# A nanobody against a Roadblock/LAMTOR2 protein, one substitution at a time

We begin with a methionine near the start of the target chain, which projects from a helix and meets a glutamate and a tryptophan of our nanobody. The target is a Roadblock/LAMTOR2 domain-containing protein from Methanosarcinales. Every structure here is modelled, and every verdict on binding is a prediction drawn from that modelled interface, with nothing measured.

The target sequence: MTTMNALNQTLSDLHVRAAIEASAIVSRNGVLITANAPKDASLFAAMAATMLGAAEITAEGLHRKVPDRMIVESRYGRLIVTGAGRKMLLATLINPNTNLGMVLVEIEKTTENIVNIVERIRKLN

The starting nanobody: QVQLQESGGGLVQAGGSLRLSCAASGTISNILEMGWYRQAPGKEREFVATITSGGRTRYADSVKGRFTISRDNAKNTVYLQMNSLKPEDTAVYYCAVWALVGSEDPDLTAYWGQGTQVTVSS

Backbone model:
């Protein structure tokens, strides 16, 4: 199995298990690694990383722990940005009527898979 | 800095062929995989084909048997030979390169091209 096939498959599995409109695996620097998203995937990635980075800096400035995730709610849906280890993040866009609690469970599983895949890549190379 | 430059796109009649090329400007030290994605107007960017540094390939079902991905490791260049083209193949084709960057704690990163238009007329 190719490196990118494993990452693509974990996004496909997330979309099967949850009502996800779009998703992306993004580096903490905002670089799009891969996506299952409509258009403007690179812009989506850059914005997601910027938002999570700002939340992390704010928490640090308030002497709080690094946040697990950031959720932006709008009339068009929710954008959920979750850390996947220290190097990656998972960005997901869900419709406004999707059950957030169920989606968060599936996101947690997906971020764990991303961490494992990335660690395997780093070990083998 | 590192930039990917796609070439070889254009207008072709259905049933025709095109060969896309993507070359890196600059040095990328530990390339893991190179590939092609495409995006048609109003649709999401979709996977087309990838090839690992060891030559292992993977294709989207919609292009199997018609498209062939290959690479020249010495030139850090990836190619996409597209045969038996259909109007449904009309899209902007993006090159991508995935690499591990850094010496002690390498980061998985990606480089994306700006895209090359492929238009298949009936």

Numbering runs sequentially along each chain, without an antibody scheme, which makes that methionine target M4. The site also includes a strand carrying I33, a basic loop with R86 and K87, and a C-terminal helix with V118, I121 and R122. We compare each variant with the reference, the best design so far, which at first is the starting nanobody.

## Around the strand and the ends of the target chain

We start in CDR3 with A110G, at an alanine that rests against target I33. The predicted effect is strongly negative, and the variant has no reliable pose. Glycine removes a methyl group and loosens the backbone, and either change could unsettle the fit against the strand.

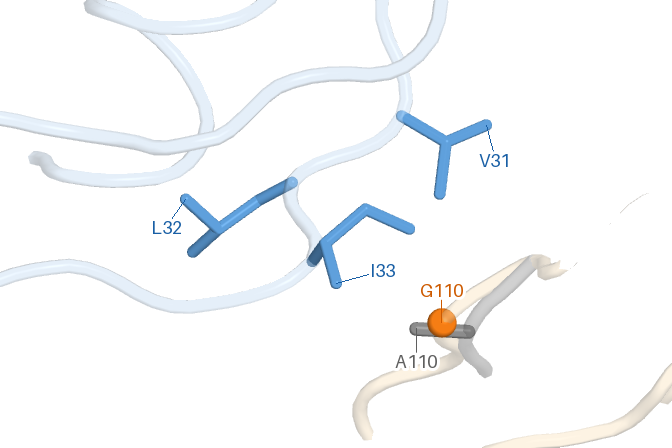
A110G beside target V31, L32 and I33, with the old side chain in gray, the new residue in orange and the target's residues in blue. Throughout, dashed lines are the polar contacts of just the one model drawn; the discussion ignores those that don't recur across predictions.

Over in CDR2, R56P replaces an arginine that only grazes target M1 and T2. This time the predicted effect is neutral, so we keep the reference. The proline makes no lasting contact with the target, which suggests that the arginine contributes little in this design.

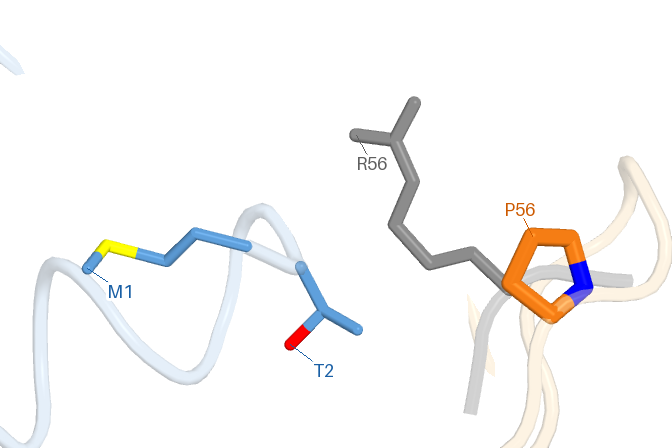
R56P near target M1 and T2.

In CDR1, the nanobody's L32 lies against target N125, and the substitution is L32Q. It has a large negative predicted effect, with no convincing placement of the nanobody. A polar amide may be a poor replacement for leucine's nonpolar packing, though the N125 contact alone hardly explains so large a loss.

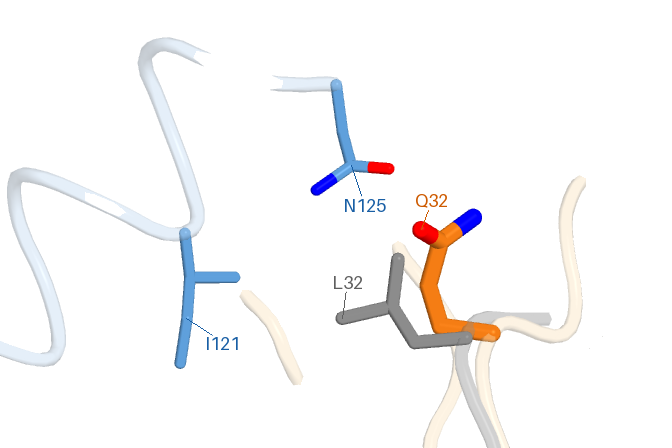
The nanobody substitution L32Q, with target I121 and N125.

Back at the alanine that meets target I33, consider A110P. The prediction is sharply negative, and no dependable complex emerges. Proline constrains the backbone and removes its amide hydrogen. Since glycine also fares badly, the position probably needs both a small side chain and ordinary backbone geometry.

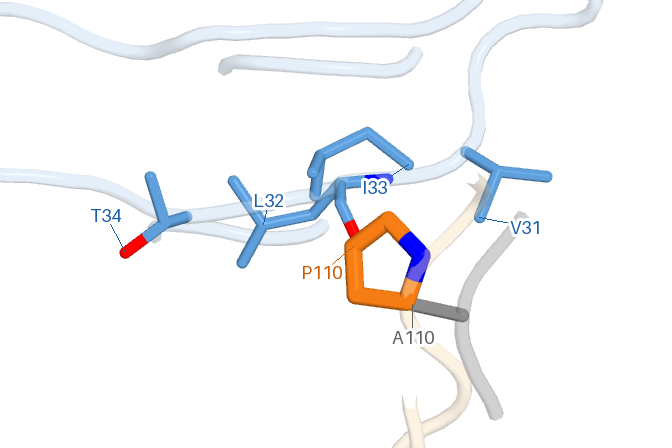
A110P alongside target V31, L32, I33 and T34.

## CDR3, between the helices and the basic loop

The nanobody's L100 nestles against target I121, R122 and N125, and L100T makes it smaller and more polar. The predicted effect is essentially nil, and the reference stands. Threonine only brushes I121 and N125, while nanobody L108 picks up I121. The backbone hydrogen bond from nanobody P106 moves from target R122 to K87, and nanobody E33 loses its bond to the M4 backbone. These gains and losses may roughly cancel.

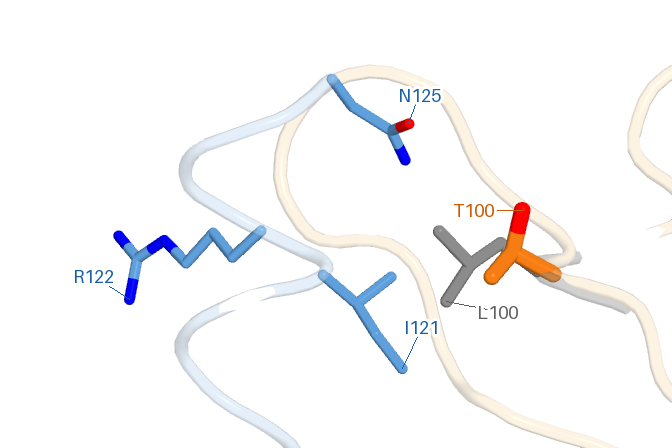
L100T facing target I121, R122 and N125.

L100R puts a long, charged side chain where the same leucine meets I121, R122 and N125. Here the predicted effect is heavily negative, and the pose becomes uncertain. Arginine may be too long for the space, and its charge could be repelled by target R122.

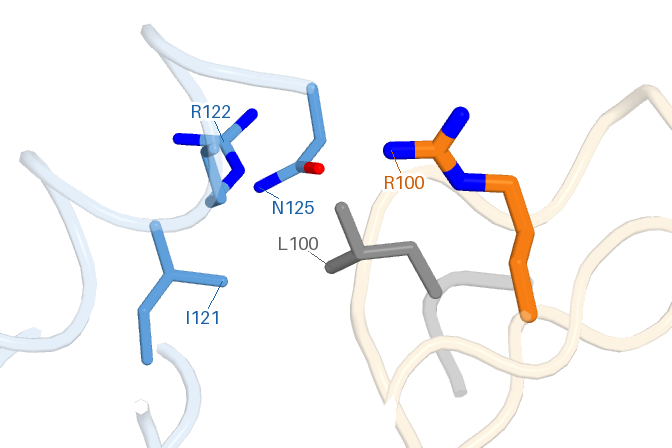
L100R with target I121, R122 and N125.

With L100F, the side chain facing those residues stays hydrophobic but becomes aromatic. We get a strongly negative prediction and no trustworthy pose. Given that threonine is tolerated, size and shape seem to matter more here than hydrophobicity.

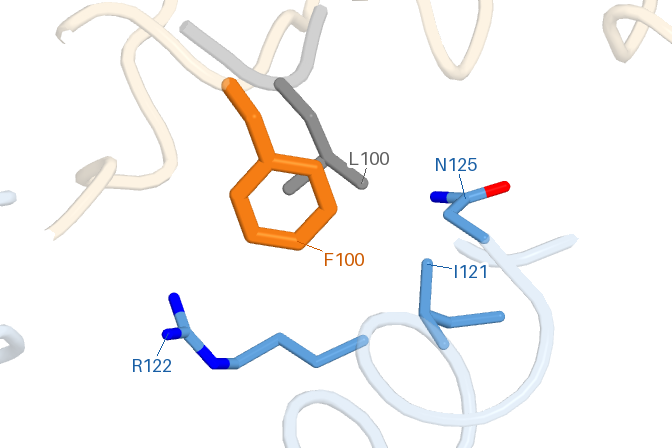
L100F next to target I121, R122 and N125.

Now take W98F. This nanobody tryptophan leans on target M4 and forms a hydrogen bond with the backbone of target I33. The substitution is predicted to have a large negative effect, leaving no well-defined complex. Phenylalanine has a smaller ring and lacks the indole NH, so the cause could be lost packing, the lost hydrogen bond or both.

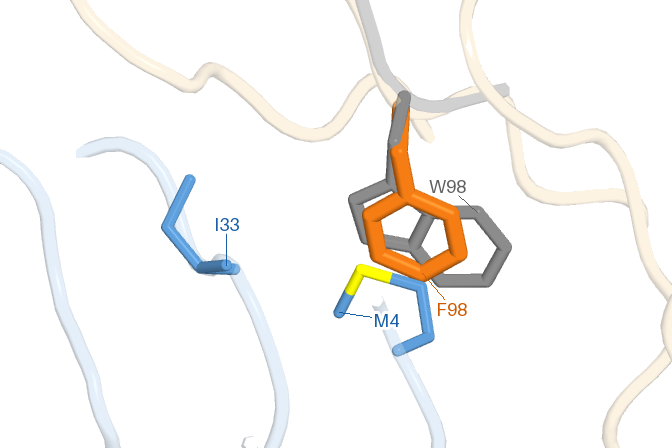
W98F with target M4 and I33.

L100Y returns us to the leucine against target I121, R122 and N125, now with a ring bearing a hydroxyl. Its predicted effect is deeply negative, and the nanobody finds no settled position. Arginine, phenylalanine and tyrosine are all larger than leucine, so limited room is the simplest reading.

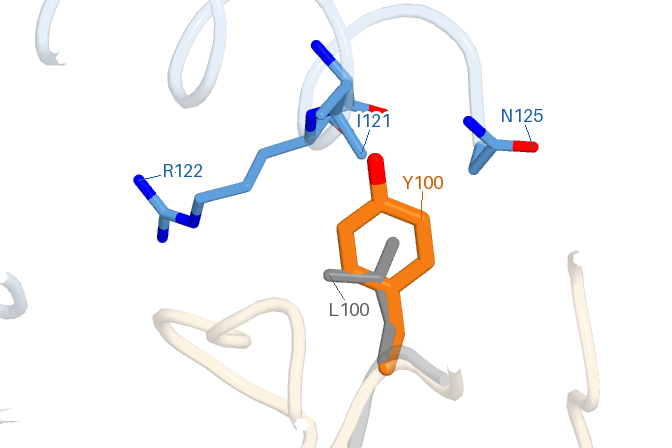
L100Y beside target I121, R122 and N125.

Further along CDR3, D105 forms salt bridges with target R86, K87 and R122, and its backbone hydrogen-bonds to K87. For D105L, the predicted effect is severely negative, with no credible pose. Leucine has a similar branched shape but no charge, which points to charge pairing as the aspartate's likely contribution.

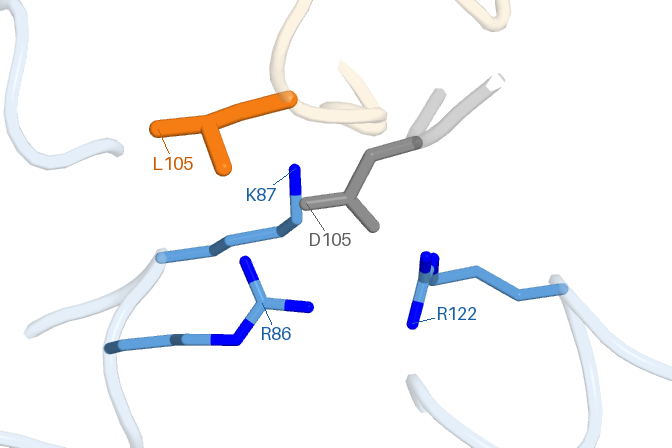
D105L among target R86, K87 and R122.

T109Y enlarges a nanobody threonine that makes only glancing contact with target V31 and I33. The predicted effect is negative by a wide margin, and the variant cannot be placed with confidence. Those faint contacts explain little, but there may be no space for a ring beside the strand.

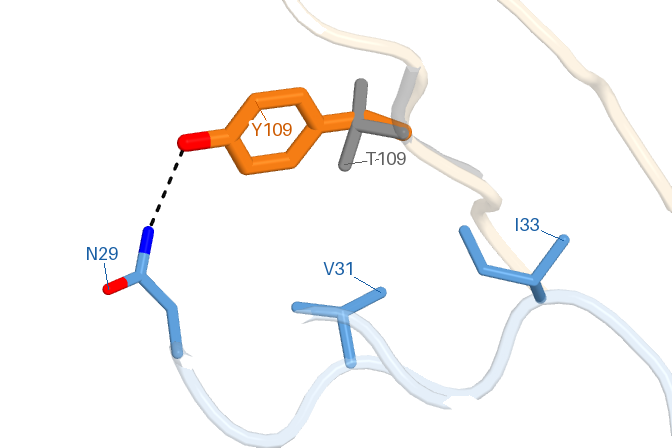
T109Y near target N29, V31 and I33.

D107G removes a nanobody side chain that lies against target K87 and forms a salt bridge with it. The predicted effect is positive, and this variant becomes the reference. Glycine scarcely reaches K87, while neighbouring L108 trades its packing on target M88 for V118. Perhaps a more flexible backbone lets the loop settle against the C-terminal helix, and that outweighs the salt bridge.

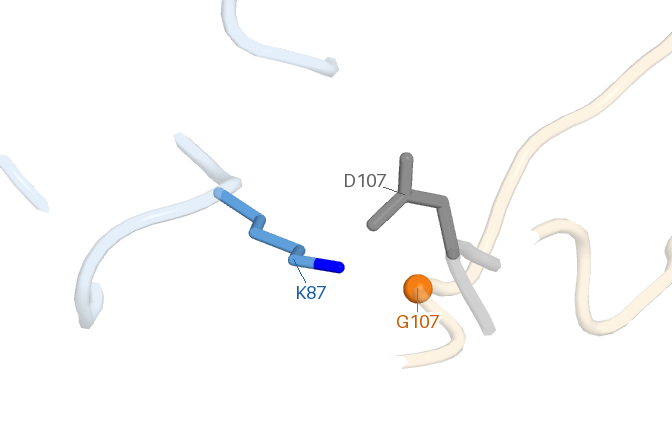
D107G beside target K87.

## The N-terminal segment and the tip of CDR3

With D107G carried forward, we turn to E33V in CDR1. The glutamate hydrogen-bonds to target T2 and sits against T2 and M4. The prediction comes out strongly negative, without a reliable pose. Valine is short and its side chain cannot form hydrogen bonds, so it presumably loses the hold on the start of the target's first helix.

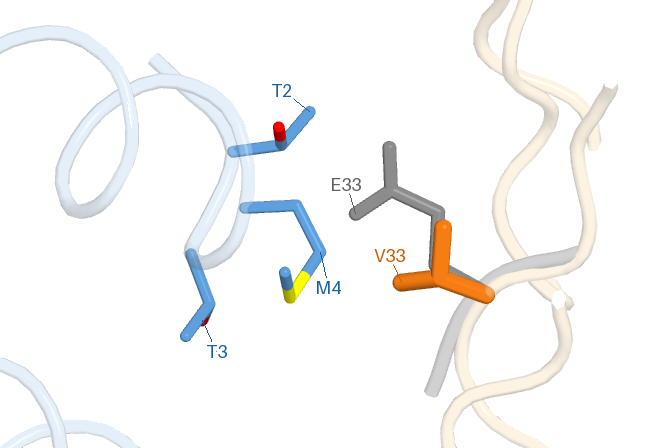
E33V with target T2, T3 and M4.

In the reference, nanobody P106 only skims target K87 and R122. Replacing it, in P106L, has a large negative predicted effect. Yet the leucine packs against target E119 and R122, and the backbones of nanobody V101 and G102 gain hydrogen bonds to R122. The contacts do not explain this result. One possibility is that proline holds the loop in a useful shape.

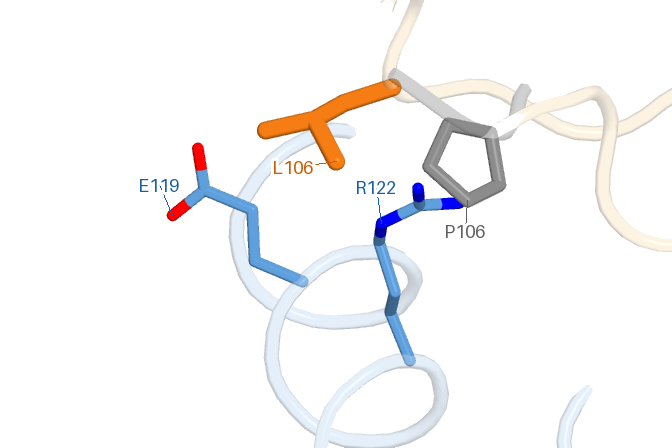
P106L alongside target E119 and R122.

Next door is D105Y. In this reference the aspartate rests on target R86, forms salt bridges with R86 and K87, and keeps its backbone hydrogen bond to K87. The predicted effect is steeply negative, and no clear binding mode remains. As with leucine, the likely problem is the missing negative charge, which a hydroxyl cannot supply.

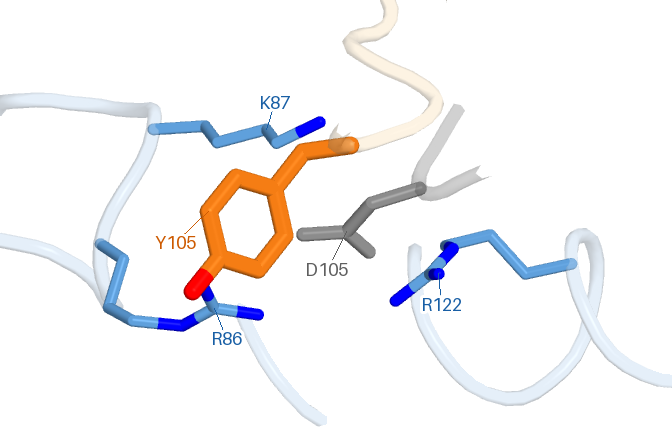
D105Y among target R86, K87 and R122.

In CDR2, R58 lies against target N5, and R58N shortens it and removes its charge. The variant has a positive predicted effect, so R58N joins D107G in the reference. Asparagine still meets N5, and nanobody E33 gains a hydrogen bond to the backbone of target T3. A compact, neutral neighbour may let the target's N-terminal segment sit better against that glutamate.

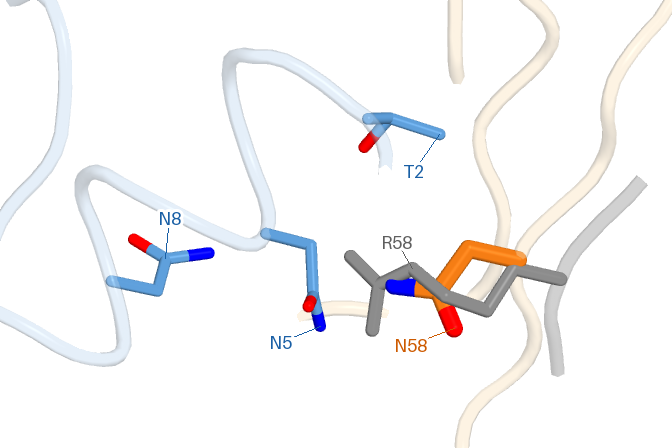
R58N near target T2, N5 and N8.

Nanobody E33 now packs against target T2 and M4, with hydrogen bonds to T2 and to the backbone of T3 and M4. E33D keeps its charge on a side chain one carbon shorter. The predicted effect is negative, though less so than for valine, and we retain the glutamate.

Aspartate preserves the backbone bonds and the M4 packing but loses T2. Elsewhere, nanobody R56 loses a hydrogen bond to the target M1 backbone, P106 shifts from target R122 to V118, and the backbone of nanobody S103 gains a bond to R122. The shorter acid apparently cannot span the whole segment.

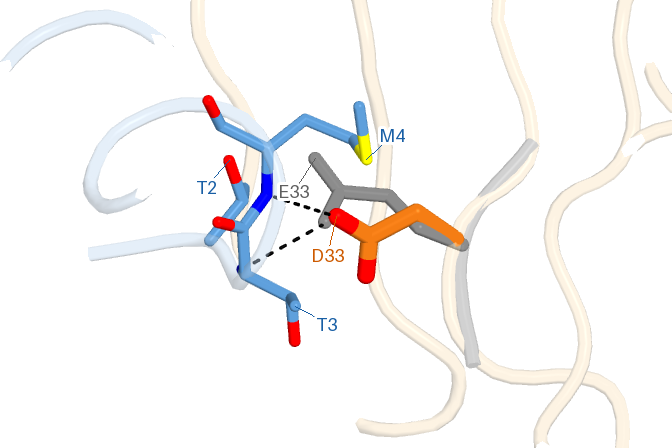
E33D facing target T2, T3 and M4.

E33M offers those same target residues, T2, T3 and M4, a side chain of roughly glutamate's length without the carboxylate. Its predicted effect is strongly negative, and the pose is no longer dependable. Taken with valine and aspartate, this suggests that the acidic group matters most and reach comes second. That makes chemical sense, since the start of a helix exposes backbone NH groups that suit a carboxylate.

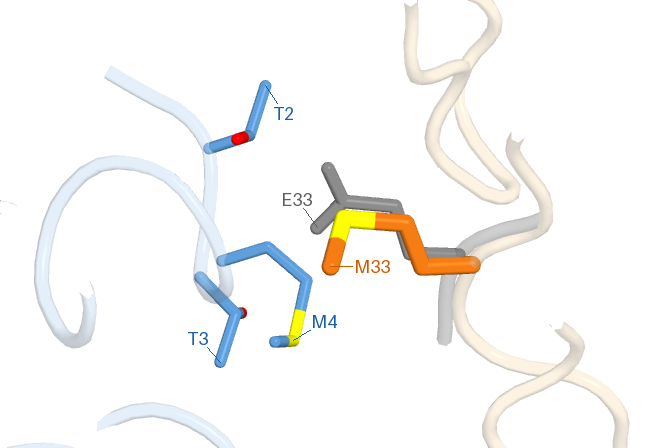
E33M beside target T2, T3 and M4.

## The interface as a whole

The best design is D107G/R58N, and its predicted effect relative to the starting nanobody is positive, with a confidently modelled interface.

Its sequence: QVQLQESGGGLVQAGGSLRLSCAASGTISNILEMGWYRQAPGKEREFVATITSGGRTNYADSVKGRFTISRDNAKNTVYLQMNSLKPEDTAVYYCAVWALVGSEDPGLTAYWGQGTQVTVSS

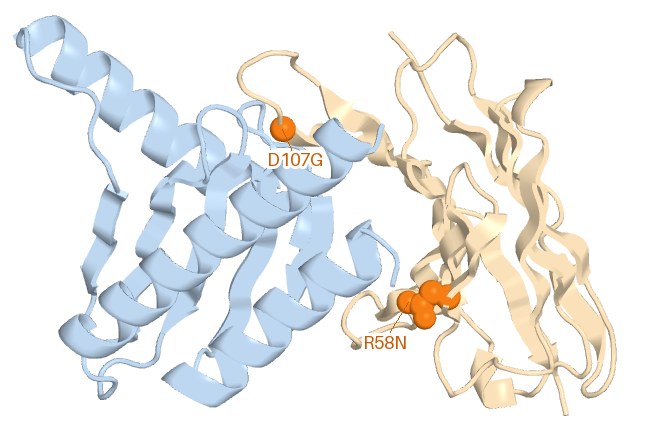
The final complex, with the target in pale blue, the nanobody in pale orange and the side chains that differ from the start as orange spheres.

So what does this target want from a binder? At its N-terminal helix, the predictions favor a glutamate at nanobody position 33, long enough to reach T2 as well as the backbone of T3 and M4. Nearby, they prefer asparagine to arginine at position 58, against target N5. They favor tryptophan at 98, linking target M4 to I33, and an aspartate at 105, facing the basic loop.

Around those anchors, the predictions favor leucine at nanobody position 32, alanine at 110, and proline followed by glycine at 106 and 107. In the final model, the adjacent L108 lies against target I33, M88 and V118. Framework residues Y37, E44 and W112 also meet target T34, A37 and L32, respectively, although no variant tests them.

The predictions argue against bulky side chains at nanobody positions 100 and 109, uncharged replacements at 33 and 105, a smaller ring at 98, glutamine at 32, and glycine or proline at 110. They also caution against judging a substitution by its contacts alone: in this CDR3, extra packing at 106 comes with weaker predicted binding, while giving up a salt bridge at 107 comes with stronger predicted binding.